Engineer: The target is alpha-amylase from Mycobacterium tuberculosis: MQPFITRLNIIRRLHPAFQQLRTIHFHHVDNDALLAYSKFDPATGDCVLVVVTLNAFGPEEATLWLDMAALGMEDYDRFWVRDEITGEEYQWGQANYIRIDPARAVAHIINMPAVPYESRNTLLRRR

The starting minibinder is: DSEKEKKKFLKRLKKQIENELDEEGAKEVFDMLLEFVKLLDESGNAAKALKEVKNKYSGKGLSKEKMDMFMVLVSKLVIFLYMVFGSFANQ

In silico complex, binder last:
């Protein structure tokens, strides 16, 4: 049995943010072995942040620096998030410690606050 | 078998790209993904492979949207490879 695959499929069904390849924004991580990106659903504001390790062999850690404007937030905002893989909740802000261990999970999916309606059109624009 | 499943997954990713980009853009992003796979197979190092593809295509004026799409597809592929093969390289 692969409980991680089952959990991932459930998370994908619960979050409309995963239904499209649009609304992607990469956030700064001070470790080249980690990727962190957010996605949101324009219709509902549903927002997820995905952390993926590129290192299959050992744990990696970093500071995640969120582009707060890309989330419809102010730099000083504090907010609660939930890791959909572990069920753990954290209070996050602009700078957040992250650790990912491939022996436990190669990816984490963070349930973020919904993107405010008034921010969604600005965030859909491309550069 | 595992190679058949890898090919099916890559075809699924190609279709996802085609839903978002025109034919020429979809081919460009999918070619980037195939190049990533080749470099990963050669080195066994996904971070290095990603950096090399990013550097190559950043110098060619690739749009930010295509680069971001490529990087999300890399993340999906890496998760798939780990789950199916237990590593980033074919075993």
């Amino acid at each position: 049995m692969q409980p991680f695959i089952t959990r991932l499929n459930i998370i994908r069904r619960l979050h409309p943010a995963f239904q499209q390849l649009r609304t992607i924004h990469f956030h700064h991580v001070d470790n080249d072995a980690l990727l962190a990106y957010s996605k949101f659903d324009p219709a509902t504001g549903d927002c997820v942040l995905v952390v993926v390790t590129l290192n299959a062999f050992g744990p990696e850690e970093a500071t995640l620096w969120l582009d707060m404007a890309a989330l419809g937030m102010e730099d000083y905002d504090r907010f609660w998030v939930r890791d959909e893989i572990t069920g753990e909740e954290y209070q996050w802000g602009q700078a957040n410690y992250i650790r990912i261990d491939p022996a436990r999970a190669v990816a984490h999916i963070i349930n973020m606050p919904a993107v405010p309606y008034e921010s969604r059109n600005t965030l859909l624009r491309r550069r | 078998d595992s190679e058949k499943e890898k090919k099916k997954f890559l075809k699924r990713l190609k279709k996802q790209i085609e839903n978002e980009l025109d034919e020429e853009g979809a081919k460009e992003v999918f070619d980037m993904l195939l190049e990533f796979v080749k470099l990963l197979d050669e080195s066994g190092n996904a971070a290095k492979a990603l950096k090399e593809v990013k550097n190559k295509y950043s110098g060619k004026g690739l749009s930010k949207e295509k680069m971001d799409m490529f990087m999300v597809l890399v993340s999906k592929l890496v998760i798939f490879l780990y789950m199916v093969f237990g590593s980033f390289a074919n075993q």

All structures and binding effects here are computed estimates, untested by experiment.

Binder A47, in helix 3, touches target L54. How would A47L change engagement?

Analyst: Predicted engagement strengthens greatly. Leucine keeps L54 and reaches target D32 and A33, probably filling space alanine leaves empty. This mutant becomes the template.

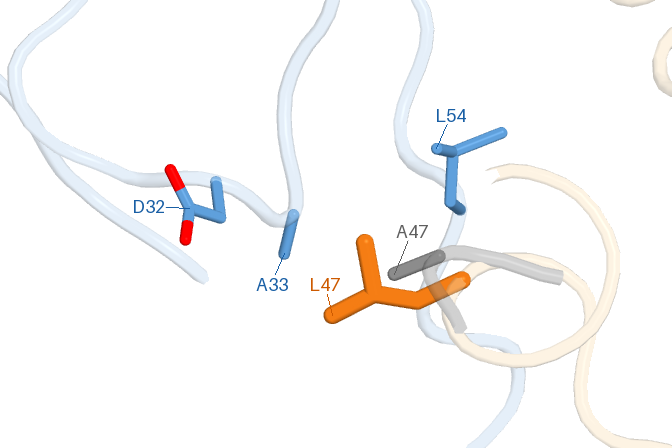
A47L beside target D32, A33 and L54, with the old side chain gray, the new one orange and target residues blue. These views use one predicted model apiece and draw its polar contacts as dashes; some don't hold up in repeat predictions, and the text doesn't count them.

Engineer: In helix 4, E65 grazes target R22 and R127, and M71 rests against target F26. Where does the E65K, M71K mutant land relative to the template?

Analyst: Plainly above it in the predictions. K65 only brushes R127, while K71 keeps the F26 contact, presumably through its hydrocarbon stem. Binder Q16 also meets target L21. Neither substitution can be credited alone, and both carry forward.

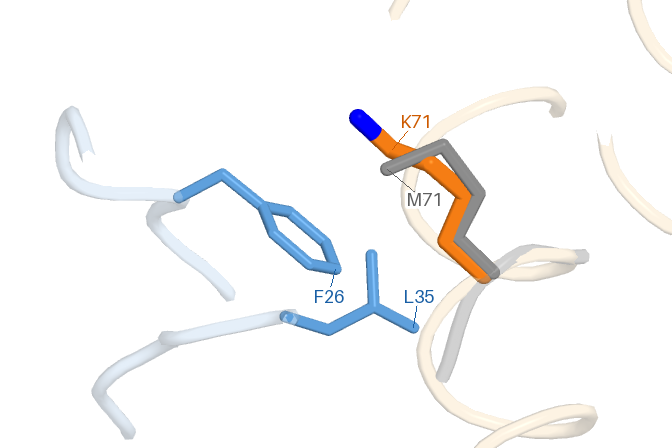
M71K with target F26 and L35.

Engineer: K76, in helix 4, sits near the like charge of target K39. Does K76I strengthen the binder's hold?

Analyst: No, predicted binding gets much weaker, with no reliable placement on the target. Removing the repulsion evidently isn't enough; lysine's reach or polar tip may matter more.

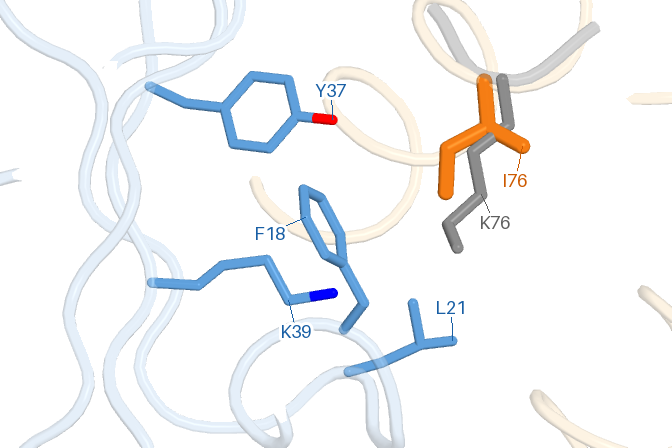
K76I laid onto the earlier design's pose, near target F18, L21, Y37 and K39.

Engineer: K71 lies against target F26. What is the net effect of K71D?

Analyst: A large predicted loss, leaving the pose uncertain. Methionine and lysine both offer the ring a long nonpolar stretch, which short, charged aspartate probably cannot replace.

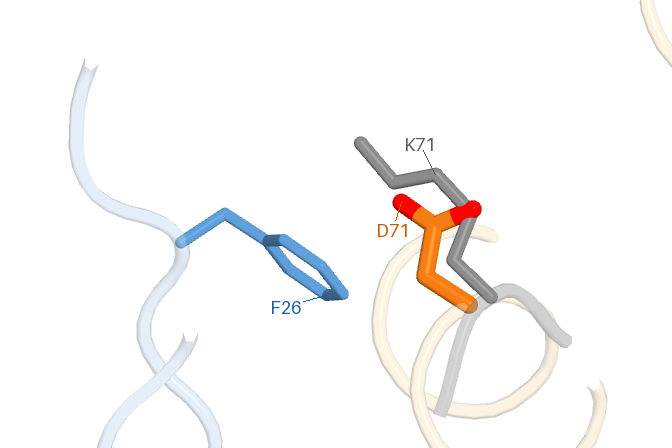
K71D laid onto the earlier design's pose, beside target F26.

Engineer: Y82, in helix 4, contacts target M1, F4 and V106 and hydrogen-bonds to the backbone of P102. What would you anticipate from Y82S?

Analyst: A clear predicted improvement. Serine retains only V106, and binder I79 loses target V52. However, binder V78 gains V106, and K76 hydrogen-bonds to the backbone of target F18. Dropping the bulky ring may let the helix settle better. This is the new template.

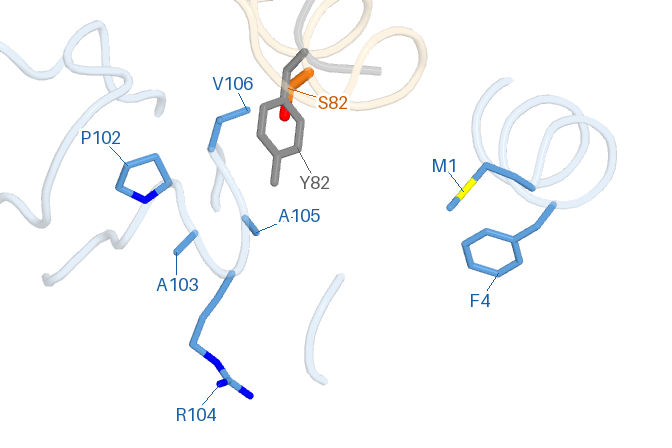
Y82S with target M1, F4, P102 and V106.

Engineer: K76 now has that backbone bond, still close to target K39. Would K76W strengthen the grip?

Analyst: No, the modelled grip is far weaker. Tryptophan reaches target L8, R12 and F18 and hydrogen-bonds to Y37, but the backbone bond disappears and binder L73 leaves target L21. With isoleucine also faring poorly, the site seems to prefer a slender, flexible, polar-tipped residue.

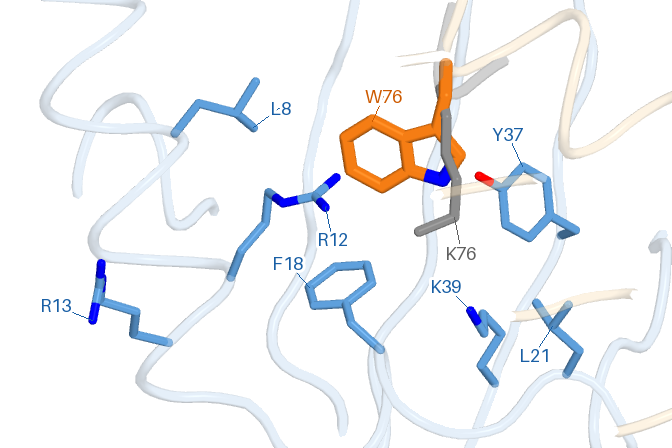
K76W among target L8, R12, F18 and Y37.

Engineer: D68, in helix 4, touches target F26 and forms a salt bridge with R127. How would D68E change engagement?

Analyst: Predicted engagement is essentially unchanged. Glutamate keeps F26 but loses the salt bridge, suggesting that pairing contributes little. The template keeps aspartate.

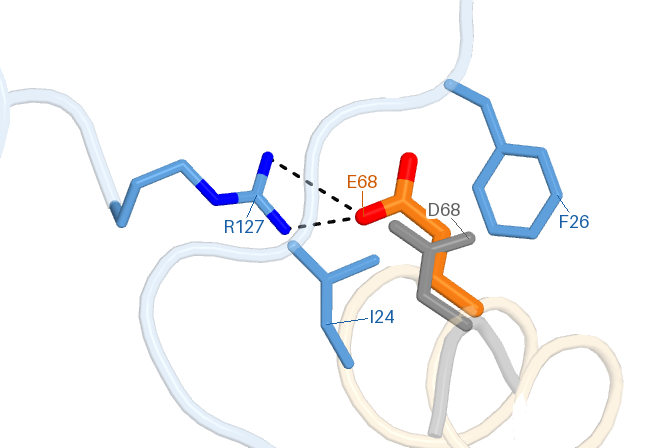
D68E with target F26 and R127.

Engineer: I79, in helix 4, nestles against target A107. Where does the I79A mutant land?

Analyst: Far below the template, as computed. Alanine merely skims target V106, while binder S75 loses target Y37 and binder V78 trades target V52 for L54. Isoleucine's bulk probably seats this whole stretch of helix.

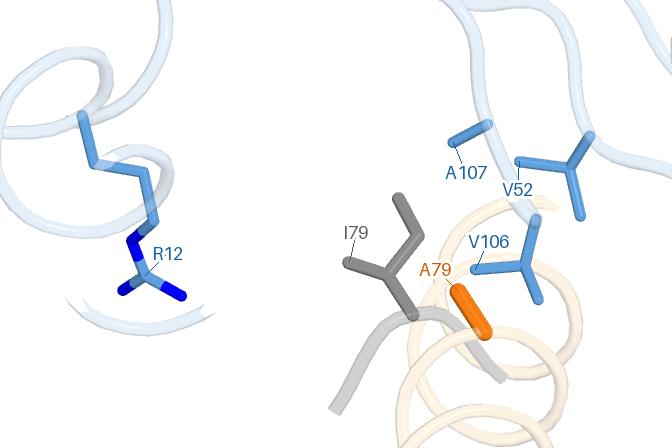
I79A with target V52, V106 and A107.

Engineer: M69, also in helix 4, contacts target L21. Does M69E strengthen the hold?

Analyst: No, predicted binding falls sharply, and no dependable pose emerges. Putting a charge against leucine likely costs both nonpolar contact and favorable interactions with water.

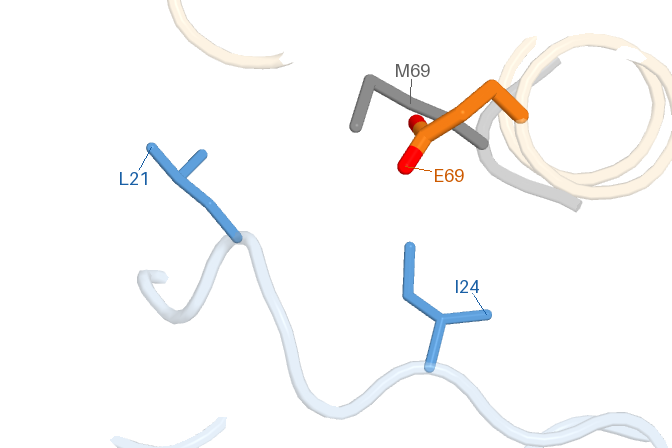
M69E near target L21 and I24.

Engineer: Back at I79, against target A107, what is the net effect of I79S?

Analyst: A heavy predicted loss, without a convincing bound arrangement. Serine is small like alanine, and polar too, supporting the inference that this position needs hydrophobic bulk.

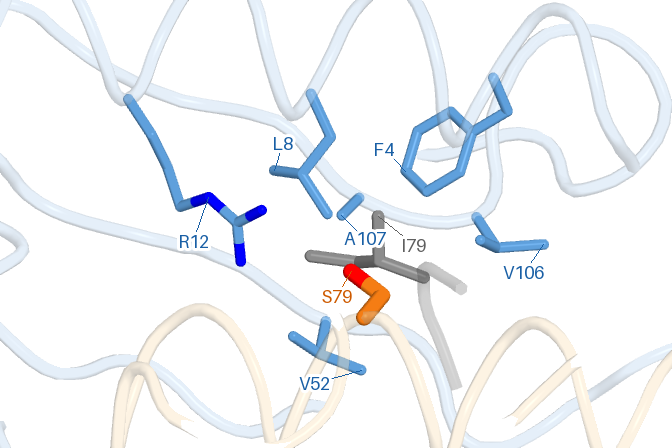
I79S near target L8, V52, V106 and A107.

Engineer: M83, in helix 4, touches target I5 and L8. What would you anticipate from M83W?

Analyst: Essentially no change in predicted binding. Tryptophan keeps both and adds target F4, though binder R12 now sits near target R12, a possible offsetting repulsion. There seems to be room for a ring, but methionine stays.

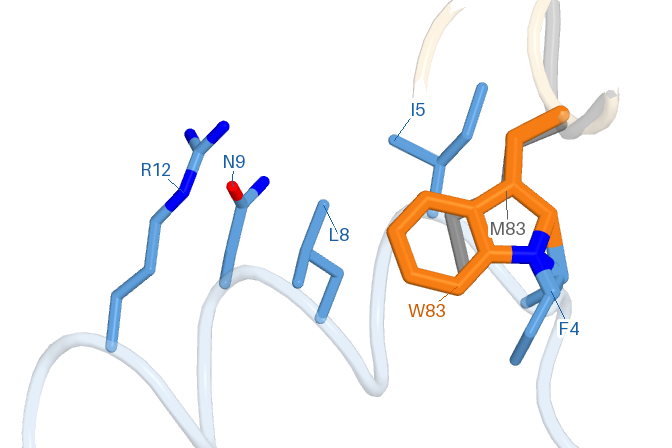
M83W with target F4, I5, L8 and R12.

Engineer: V74, in helix 4, makes only glancing contact with target L54. Would V74L strengthen the grip?

Analyst: No, the predicted grip weakens greatly, and the binder has no trustworthy placement. That faint contact doesn't explain it; leucine might crowd the interface or the binder's own core.

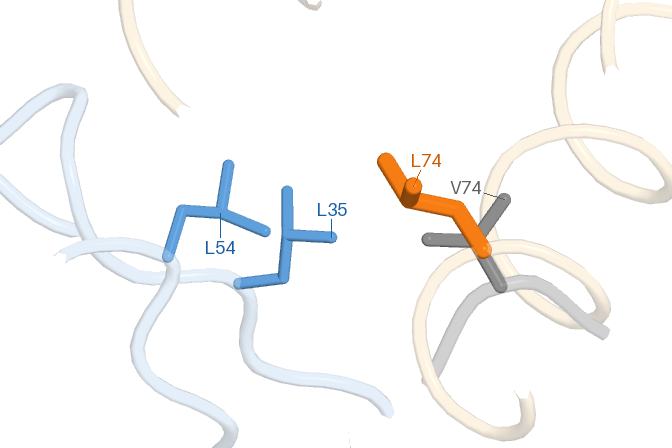
V74L near target L35 and L54.

Engineer: E5, in helix 1, has no consistent target contact. How would E5V change engagement?

Analyst: Modelled engagement stays about the same. Valine finds no lasting partner either, so this position probably lies outside the interface. The template is unchanged.

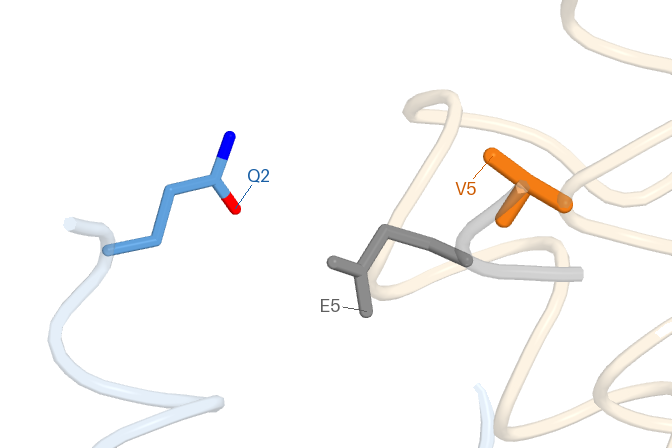
E5V with target Q2.

Engineer: Q16, in helix 1, leans on target L21. Where does the Q16Y mutant land?

Analyst: Far below the template in the predictions. Tyrosine keeps L21 and hydrogen-bonds to target K39, but binder L50 loses target L35, L73 loses L21, and K76 loses its backbone bond to F18. The ring may nudge the binder out of register.

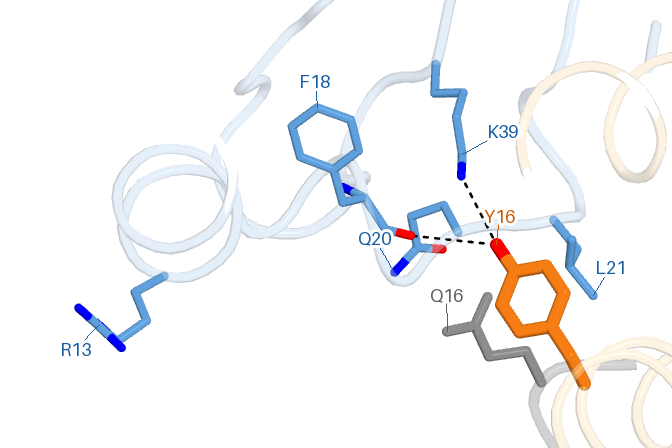
Q16Y with target F18, L21 and K39.

Engineer: F9, in helix 1, has no regular target contact. S75, in helix 4, touches target V52 and Y37, hydrogen-bonding to the latter. Does combining F9Q and S75G strengthen the hold?

Analyst: No, computed binding is much weaker. Q9 stays clear of the target, while G75 loses Y37 and just brushes L35 and V52. The same binder L50, L73 and K76 contacts vanish again. Glycine removes a hydrogen bond and may loosen the helix, while F9Q could disturb the binder's fold, so neither can be singled out.

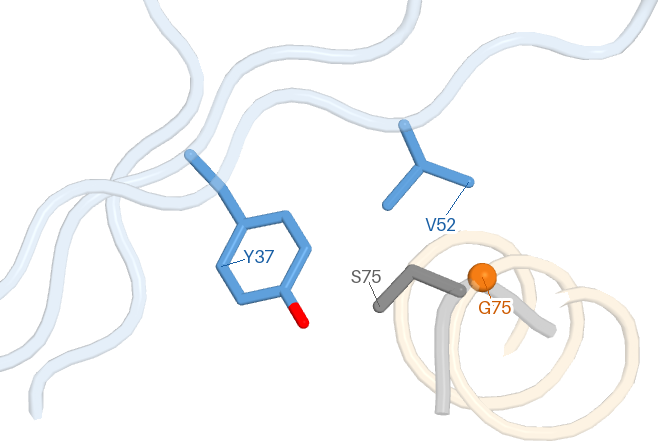
S75G with target Y37 and V52.

Engineer: E20, in helix 1, lies against target L21 and R22. What is the net effect of E20F?

Analyst: A large predicted loss. The binder shifts, and phenylalanine finds no stable contact. Binder Q16 and L73 lose target L21, and L50 loses L35. Glutamate probably suits this spot because its stem can meet leucine while its charge complements the nearby arginine.

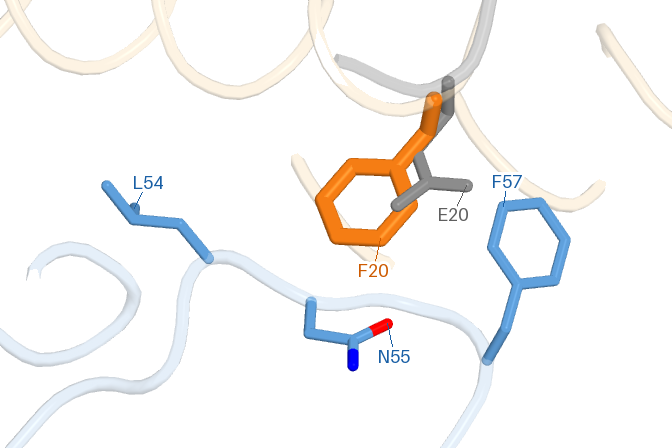
E20F with the old binder laid onto the new pose, showing target L54, N55 and F57.

Engineer: Which design is best overall?

Analyst: The template carrying A47L, E65K, M71K and Y82S, which has a confidently modelled interface and is predicted to bind far better than the start: DSEKEKKKFLKRLKKQIENELDEEGAKEVFDMLLEFVKLLDESGNALKALKEVKNKYSGKGLSKKKMDMFKVLVSKLVIFLSMVFGSFANQ

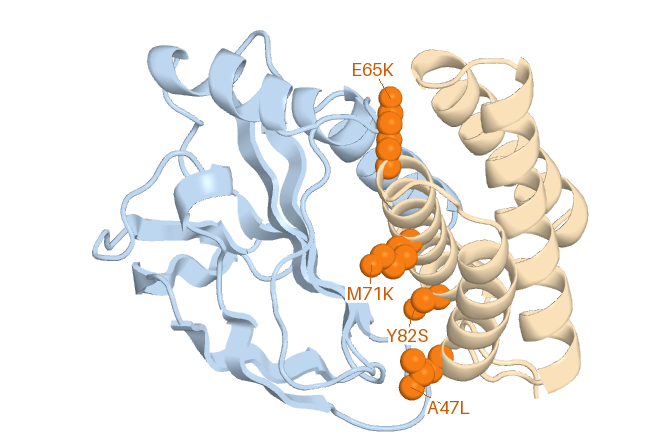
The whole final complex, with the target pale blue, the binder pale orange and side chains differing from the start as orange spheres.

Engineer: What does this target want from a binder?

Analyst: The predictions favor a closely fitted, largely nonpolar face centered on helix 4. They favor leucine at binder 47 against target D32, A33 and L54, hydrophobic bulk at 79 against A107, methionine at 69 against L21, and a long stem at 71 against F26. Small serine beats tyrosine at 82, beside target V106.

Among polar contacts, they favor lysine at binder 76 bonding to target F18's backbone, glutamine at 16 and glutamate at 20 near target L21 and R22, and, less certainly, serine at 75 bonding to Y37. Binder positions 5, 68 and 83 tolerate the substitutions tried.

The predictions disfavor acidic residues at binder 69 or 71, small ones at 79, leucine at 74, isoleucine at 76, and aromatic rings at 16, 20 or 76. New contacts appear to help only when the rest of the binder stays well seated.